Scientist: How does the starting nanobody sit on its target, 2,4-dihydroxyhept-2-ene-1,7-dioic acid aldolase from Alphaproteobacteria?

Target: MNRLITRGAVTTPTASRYLTQLCKHFAHKIPVEYGANSGRADFPGGSCHFDADDATLSLRLEADSEQSLQHIKAVVEDHLVRFGWRESLNITWESR

Starting binder: QVQLQESGGGLVQPGGSLRLSCAASGFTISDYIMYWVRQAPEKGLEWVSTISKFGGTGYYKDSVKGRFTVSRDNAKNTLYLQMNSLKPEDAAQYYCARTSTPDGLVLSFKYRGQGTQVTVSS

The two are predicted to dock like this:
Amino acid sequence: MNRLITRGAVTTPTASRYLTQLCKHFAHKIPVEYGANSGRADFPGGSCHFDADDATLSLRLEADSEQSLQHIKAVVEDHLVRFGWRESLNITWESR
Amino acid sequence: QVQLQESGGGLVQPGGSLRLSCAASGFTISDYIMYWVRQAPEKGLEWVSTISKFGGTGYYKDSVKGRFTVSRDNAKNTLYLQMNSLKPEDAAQYYCARTSTPDGLVLSFKYRGQGTQVTVSS
Repeated sequence: MNRLITRGAVTTPTASRYLTQLCKHFAHKIPVEYGANSGRADFPGGSCHFDADDATLSLRLEADSEQSLQHIKAVVEDHLVRFGWRESLNITWESR
Repeated sequence: QVQLQESGGGLVQPGGSLRLSCAASGFTISDYIMYWVRQAPEKGLEWVSTISKFGGTGYYKDSVKGRFTVSRDNAKNTLYLQMNSLKPEDAAQYYCARTSTPDGLVLSFKYRGQGTQVTVSS
């Protein structure tokens, strides 16, 4: 099994809103399933699971290669930063 | 016409530093996710680093993390790779590359330059 996993988090009081914005946007282009506080997007070479509570948007990325893993990080960051431009959001990623 | 031109390679001793540049024309680098890849003799292409477009966050292969820094200067339309603490295994032809689409959801290395050679030897 060559699956790589990493986790990220964003501190925000509006995590569910960002989850919905991300999933709604990605659903136009890739397979996505989501509800108010959880979601999953299937990217080329991996997937990202989203979980929202009152303070945190949590991310779990799975990928088939180091390149795919870091690529998905970059895509998710770019969309989140764009949607959260008023808050100056940062994703904090675990080291693997 | 999309063009990427790498420069800044050369011969260094182990532990040395180089700064690679990638001048882009025909497109705006801030609209795309950008990459550095490398190829050693008789090896396949190896991903080295990615930089996001809006956040400007650098992502790195584990073996170069802490030694290499990717950055871009959007005003100069130029991508950089600062390589410190170089090791013999870092010797390769280095290429910069752009994703096919601005959203990055189609992973492709169709657009890359001719590369610049990095040689590490004592």

Colleague: Every structure and change in binding here is predicted, not measured. Numbering is sequential along each chain. The binder's CDR2 lies along the target helix bearing Ala74, Glu77 and Asp78. CDR3 reaches target Lys29, Phe43 and His71, while the framework meets target Glu66, Gln67 and Gln70. Each mutant is compared with its parent, the best design so far.

Scientist: Does p.Ser52Thr + p.Phe54Arg + p.Leu107Pro bind more tightly or more loosely?

Colleague: Neither; predicted binding is similar, so the parent stays. Thr52 loses serine's hydrogen bond to target Glu77, and Arg54 retains only target Val81. Gains may compensate: Pro107 reaches target Pro44, and binder Lys53 forms a salt bridge with target Asp78.

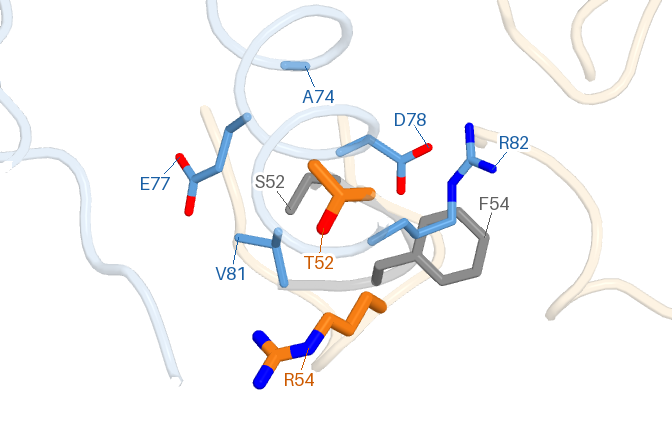
Mutations p.Ser52Thr + p.Phe54Arg near target Glu77 and Val81, with old side chains gray, new ones orange and target residues blue. In every panel, a dashed line is a polar contact in that particular model; the text follows the consensus of the predictions, so the two can differ.

Scientist: Does p.Lys53Ala make a better or worse binder?

Colleague: A far better one, as predicted, and the new parent. Lysine lies against target Asp78, whereas alanine hardly reaches it, and binder Ser52 and Gly55 engage it instead. Removing bulk may let the loop settle against the helix.

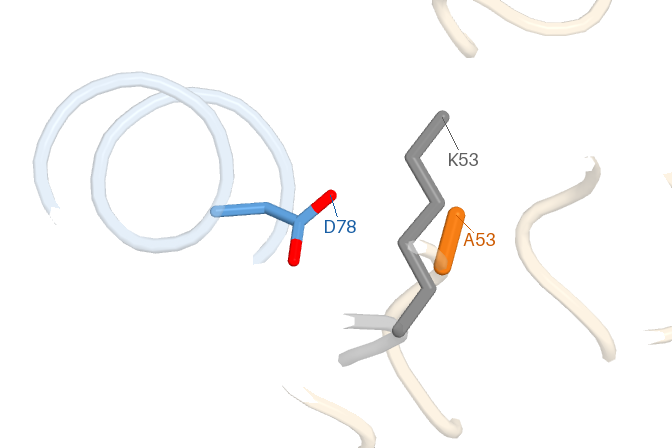
Mutation p.Lys53Ala beside target Asp78.

Scientist: Claim: p.Ala53His improves on the parent. Agree or disagree?

Colleague: Disagree; modelled binding is far worse. Histidine restores lysine's contacts with target Asp78, while binder Ser52 and Gly55 lose contacts there. That suggests crowding.

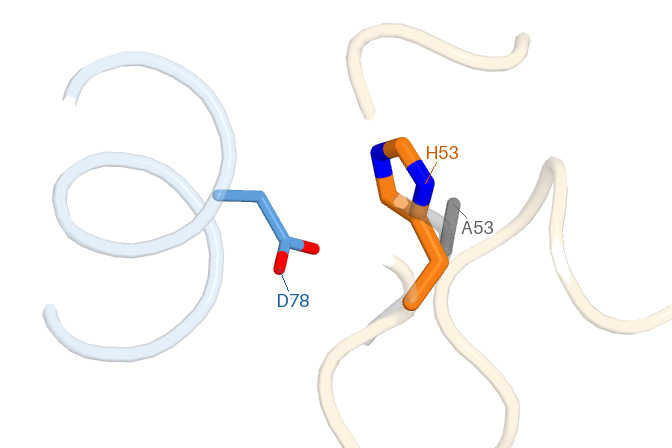
Mutation p.Ala53His beside target Asp78.

Scientist: Is binding tighter or looser with p.Phe54Gln + p.Leu105Trp + p.Leu107Tyr?

Colleague: Far looser in the prediction. Trp105 adds target Ile30 and Tyr107 hydrogen-bonds to target Ser68, but Gln54 abandons target Val81 and Arg82. Losing that hydrophobic cover may matter, though no mutation is isolated.

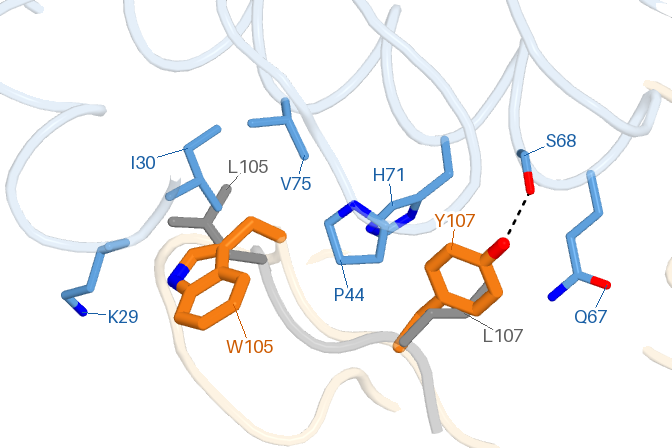
Mutations p.Leu105Trp + p.Leu107Tyr near target Ile30, Ser68 and His71.

Scientist: Is p.Tyr35Leu + p.Phe54His + p.Tyr59His better or worse?

Colleague: A worse binder, as modelled. Leu35 loses tyrosine's hydrogen bond to target His71, and His54 leaves target Val81 and Arg82. His59 bonds to target Gln70 as well as Glu77, apparently without making up the difference.

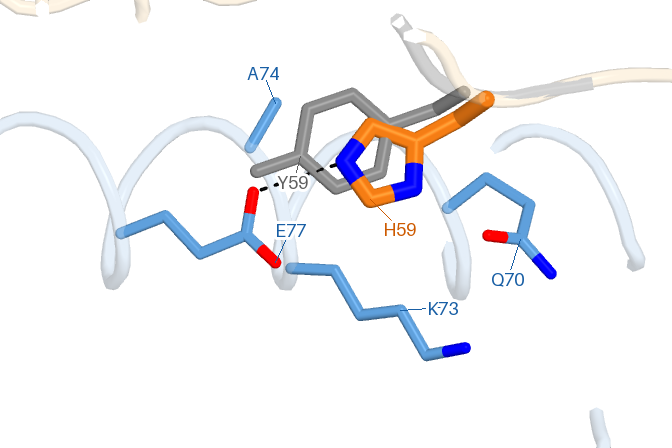
Mutation p.Tyr59His near target Gln70 and Glu77.

Scientist: Suppose I claim p.Leu105Ile binds better.

Colleague: I disagree; it is predicted to be about equal. Isoleucine keeps target Lys29 and Phe43 and adds Phe26 and Ile30. Leucine seems already sufficient for this largely hydrophobic patch.

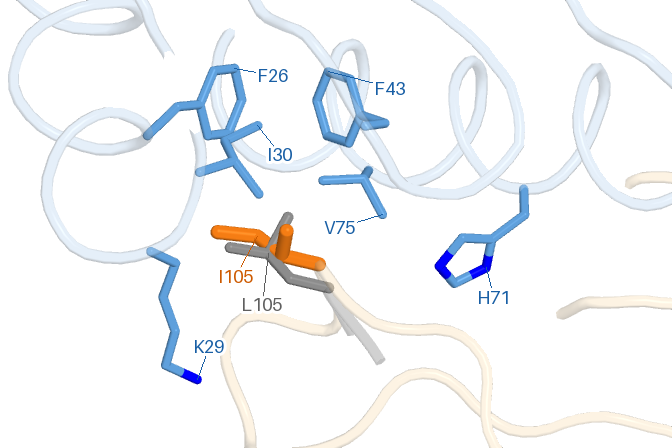
Mutation p.Leu105Ile among target Phe26, Lys29, Ile30 and Phe43.

Scientist: Does p.Tyr59Trp tighten or loosen binding?

Colleague: It loosens predicted binding. Tryptophan still covers target Lys73 and Ala74 and reaches Trp93, but loses the hydrogen bond to Glu77. Extra surface seems a poor substitute for tyrosine's hydroxyl.

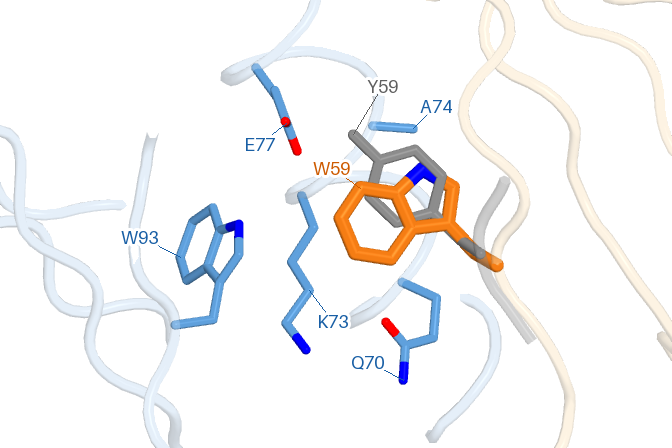
Mutation p.Tyr59Trp near target Glu77 and Trp93.

Scientist: Does p.Asp103Glu help or hurt?

Colleague: Neither; computed binding stays comparable. Aspartate's salt bridge with target Lys29 disappears, and the longer glutamate only grazes target Lys29, Val75 and His79. The bridge apparently contributes little.

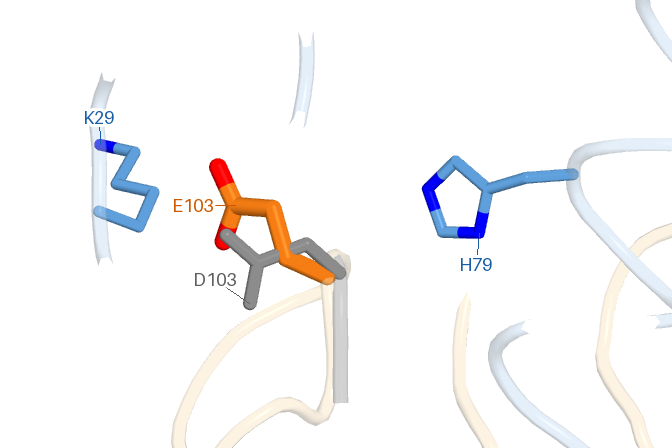
Mutation p.Asp103Glu near target Lys29 and His79.

Scientist: Claim: p.Leu105Phe beats the parent. Agreed?

Colleague: No, expected binding is about equal. The ring adds target Phe26, Ile30 and Val75 to leucine's contacts, while binder Tyr35 loses its bond to target His71. The patch seems to accept bulk without rewarding it.

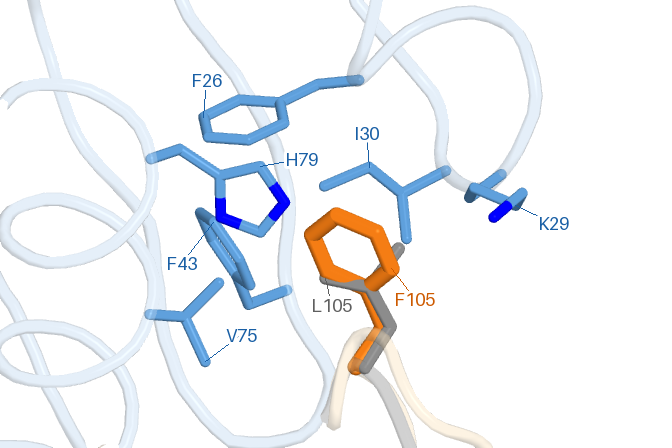
Mutation p.Leu105Phe among target Phe26, Ile30 and Val75.

Scientist: Does p.Tyr59Met hold more tightly or more loosely?

Colleague: More loosely, by prediction. Methionine touches target Gln70, Lys73 and Ala74 but cannot donate a hydrogen bond to Glu77. As with tryptophan, the missing bond is a likely cause.

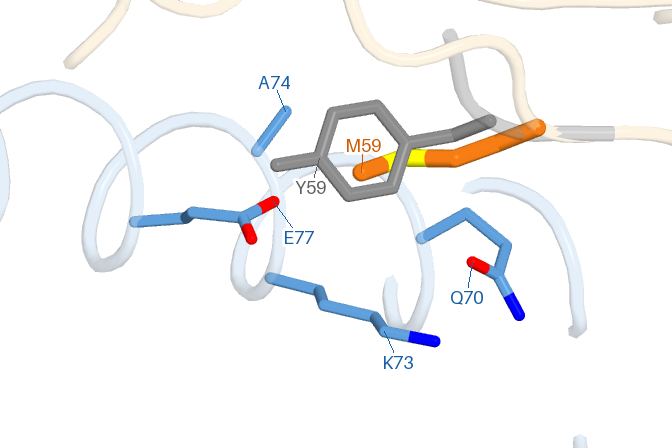
Mutation p.Tyr59Met near target Lys73, Ala74 and Glu77.

Scientist: Is p.Ala53Lys + p.Thr101Ser + p.Val106Ala a better or worse binder?

Colleague: Worse, as computed. Binder positions 101 and 106 make no lasting contact before or after. Lys53 again presses against target Asp78, and binder Gly55 loses its bond there, so bulk at 53 is the likeliest explanation.

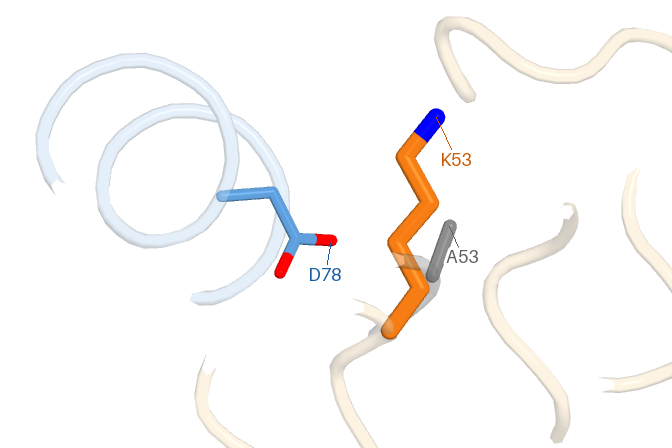
Mutation p.Ala53Lys beside target Asp78.

Scientist: Would you agree that p.Tyr35Ser binds better?

Colleague: No, the prediction is about level. Serine is too short to keep tyrosine's hydrogen bond to target His71, which therefore looks dispensable.

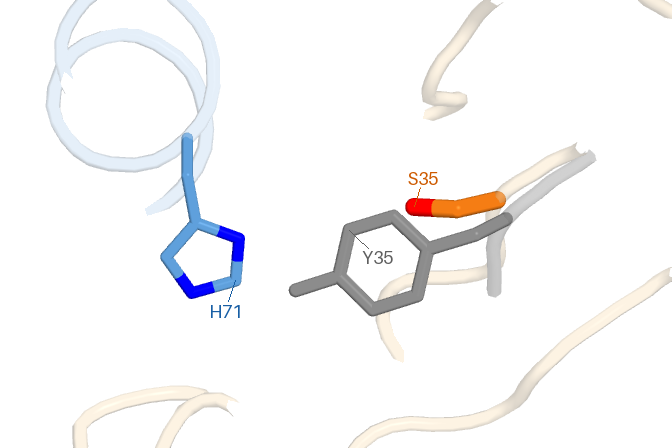
Mutation p.Tyr35Ser near target His71.

Scientist: Tighter or looser with p.Ser52Thr?

Colleague: Neither; it is expected to bind about as well. Threonine gives up a hydrogen bond to target Asp78 but adds contact with Ala74, while binder Thr57 bonds to target Glu77. An extra methyl group seems to fit.

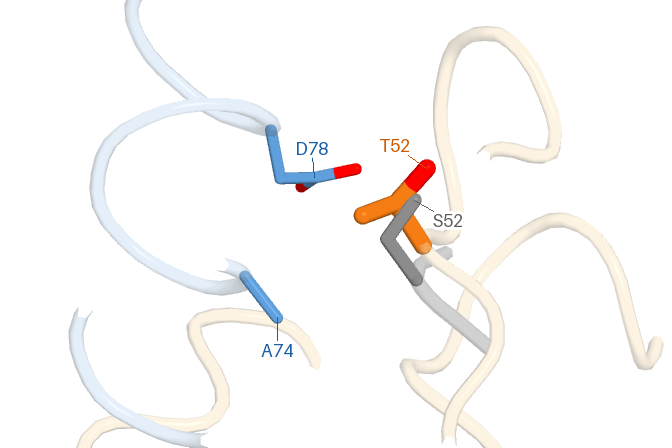
Mutation p.Ser52Thr near target Ala74 and Asp78.

Scientist: Does p.Gly55Arg make the binder better or worse?

Colleague: Better in the prediction, so this mutant becomes the parent. Glycine's backbone bond to target Asp78 goes, but arginine lies across target Val81 and hydrogen-bonds to Asn90 and the Leu89 backbone. Its length and polar tip plausibly supply an anchor beyond the helix.

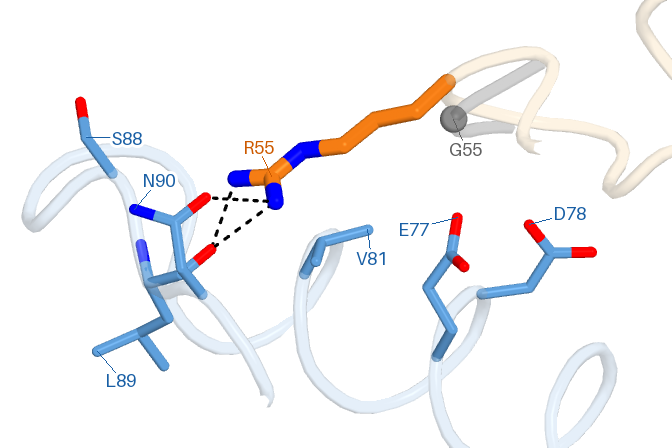
Mutation p.Gly55Arg near target Val81, Leu89 and Asn90.

Scientist: Claim: p.Ser52His + p.Phe54Glu + p.Gly104Ser is an improvement. Agree or disagree?

Colleague: Disagree; predicted binding is far worse. Glu54 gains a salt bridge with target Arg82, but His52 loses the hydrogen bond to target Glu77, and Ser104 the backbone bond to target His71. Any of the three could contribute.

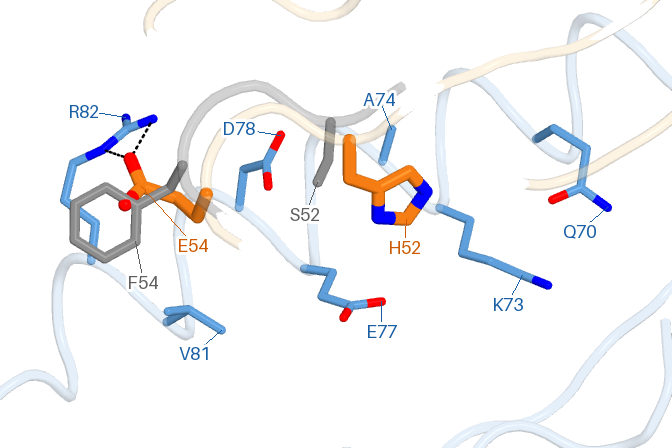
Mutations p.Ser52His + p.Phe54Glu near target Glu77 and Arg82.

Scientist: Does p.Leu107Pro alone bind more tightly or more loosely?

Colleague: Neither, as modelled. Proline keeps target His71 and, along with binder Val106, reaches target Pro44. Binder Leu105 meanwhile leaves target Phe43, perhaps an even trade.

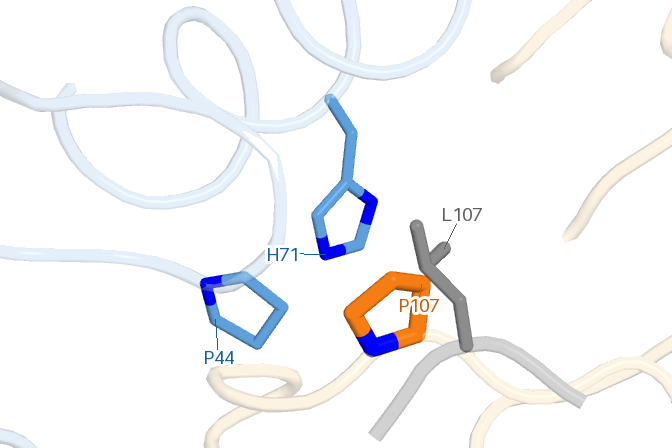
Mutation p.Leu107Pro near target Pro44 and His71.

Scientist: Better or worse with p.Tyr35Asn + p.Ser52His + p.Gly104Asn?

Colleague: Far worse in computed binding. Asn35 loses target His71, although Asn104 keeps its backbone bond there. His52 exchanges the bond to target Glu77 for one to the Asp78 backbone. Binder Ala53 and Thr57 also lose hydrogen bonds, suggesting a crowded CDR2.

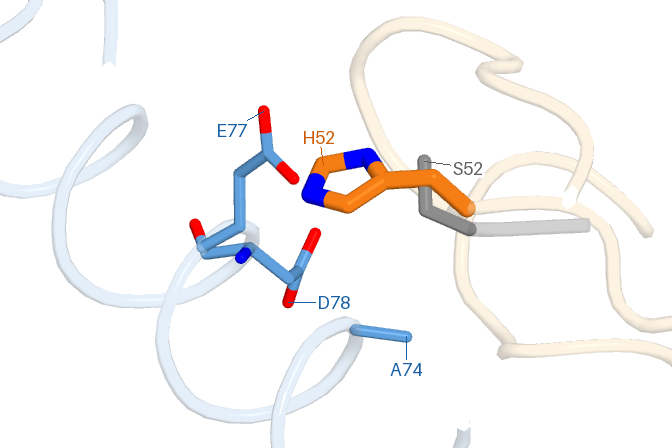
Mutation p.Ser52His near target Ala74, Glu77 and Asp78.

Scientist: Suppose I say p.Ser52Lys + p.Tyr59Leu + p.Leu107Trp binds better.

Colleague: I disagree; it is predicted to bind far worse. Lys52 forms a salt bridge with target Glu77, and Trp107 spreads onto target Phe43, Pro44 and Ile72. However, Leu59 retains only target Ala74, and binder Arg55 loses target Val81 and Leu89. Those losses may dominate.

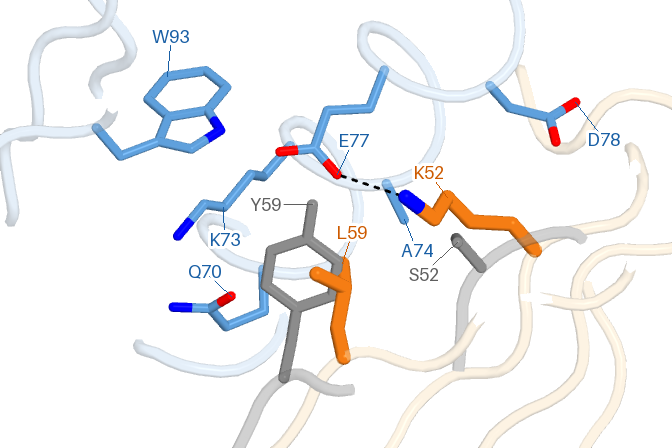
Mutations p.Ser52Lys + p.Tyr59Leu near target Ala74 and Glu77.

Scientist: Is binding tighter or looser with p.Phe54Ile + p.Thr99Glu + p.Leu107Pro?

Colleague: Tighter, by prediction, and all three carry forward. Ile54 keeps target Val81 and Arg82 and adds packing against Asp78. Glu99, like threonine, only brushes target His71, and Pro107 adds target Pro44. Proline alone is neutral, so isoleucine's hydrophobic fit is a plausible cause, but its effect is not isolated.

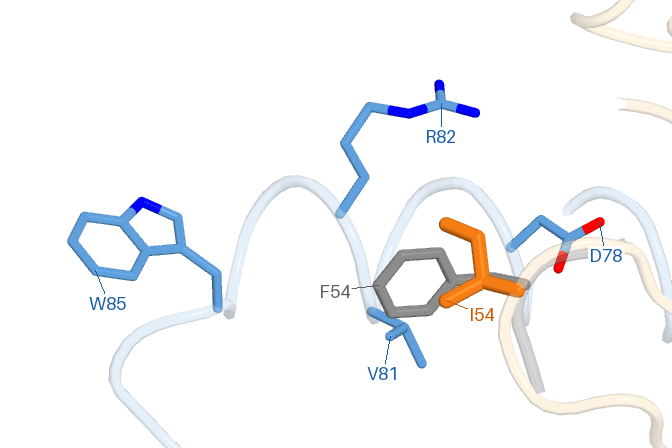
Mutation p.Phe54Ile near target Asp78, Val81 and Arg82.

Scientist: Which design is best overall?

Colleague: The one carrying p.Lys53Ala + p.Phe54Ile + p.Gly55Arg + p.Thr99Glu + p.Leu107Pro. It is predicted to bind far better than the start, with a confidently modelled interface.

Its sequence: QVQLQESGGGLVQPGGSLRLSCAASGFTISDYIMYWVRQAPEKGLEWVSTISAIRGTGYYKDSVKGRFTVSRDNAKNTLYLQMNSLKPEDAAQYYCARESTPDGLVPSFKYRGQGTQVTVSS

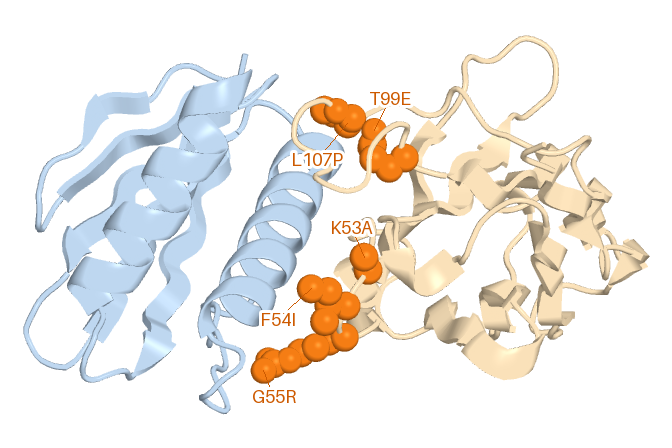
The final complex, target pale blue and binder pale orange, with side chains that differ from the start as orange spheres.

Scientist: What does this target want from a binder?

Colleague: The predictions favor a CDR2 fitted closely to the target helix. That means small side chains at binder positions 52 and 53, a hydrophobic one at 54 over target Val81 and Arg82, arginine at 55 reaching target Leu89 and Asn90, and tyrosine at 59 bonding to target Glu77. Binder positions 35, 103 and 107 are more forgiving, and 105 accepts several hydrophobic shapes.

They disfavor bulk at 53 and replacing Tyr59. Large residues at 52 and polar ones at 54 also look risky, though that evidence comes only from combined mutations. Added contacts or salt bridges alone are no assurance of better predicted binding.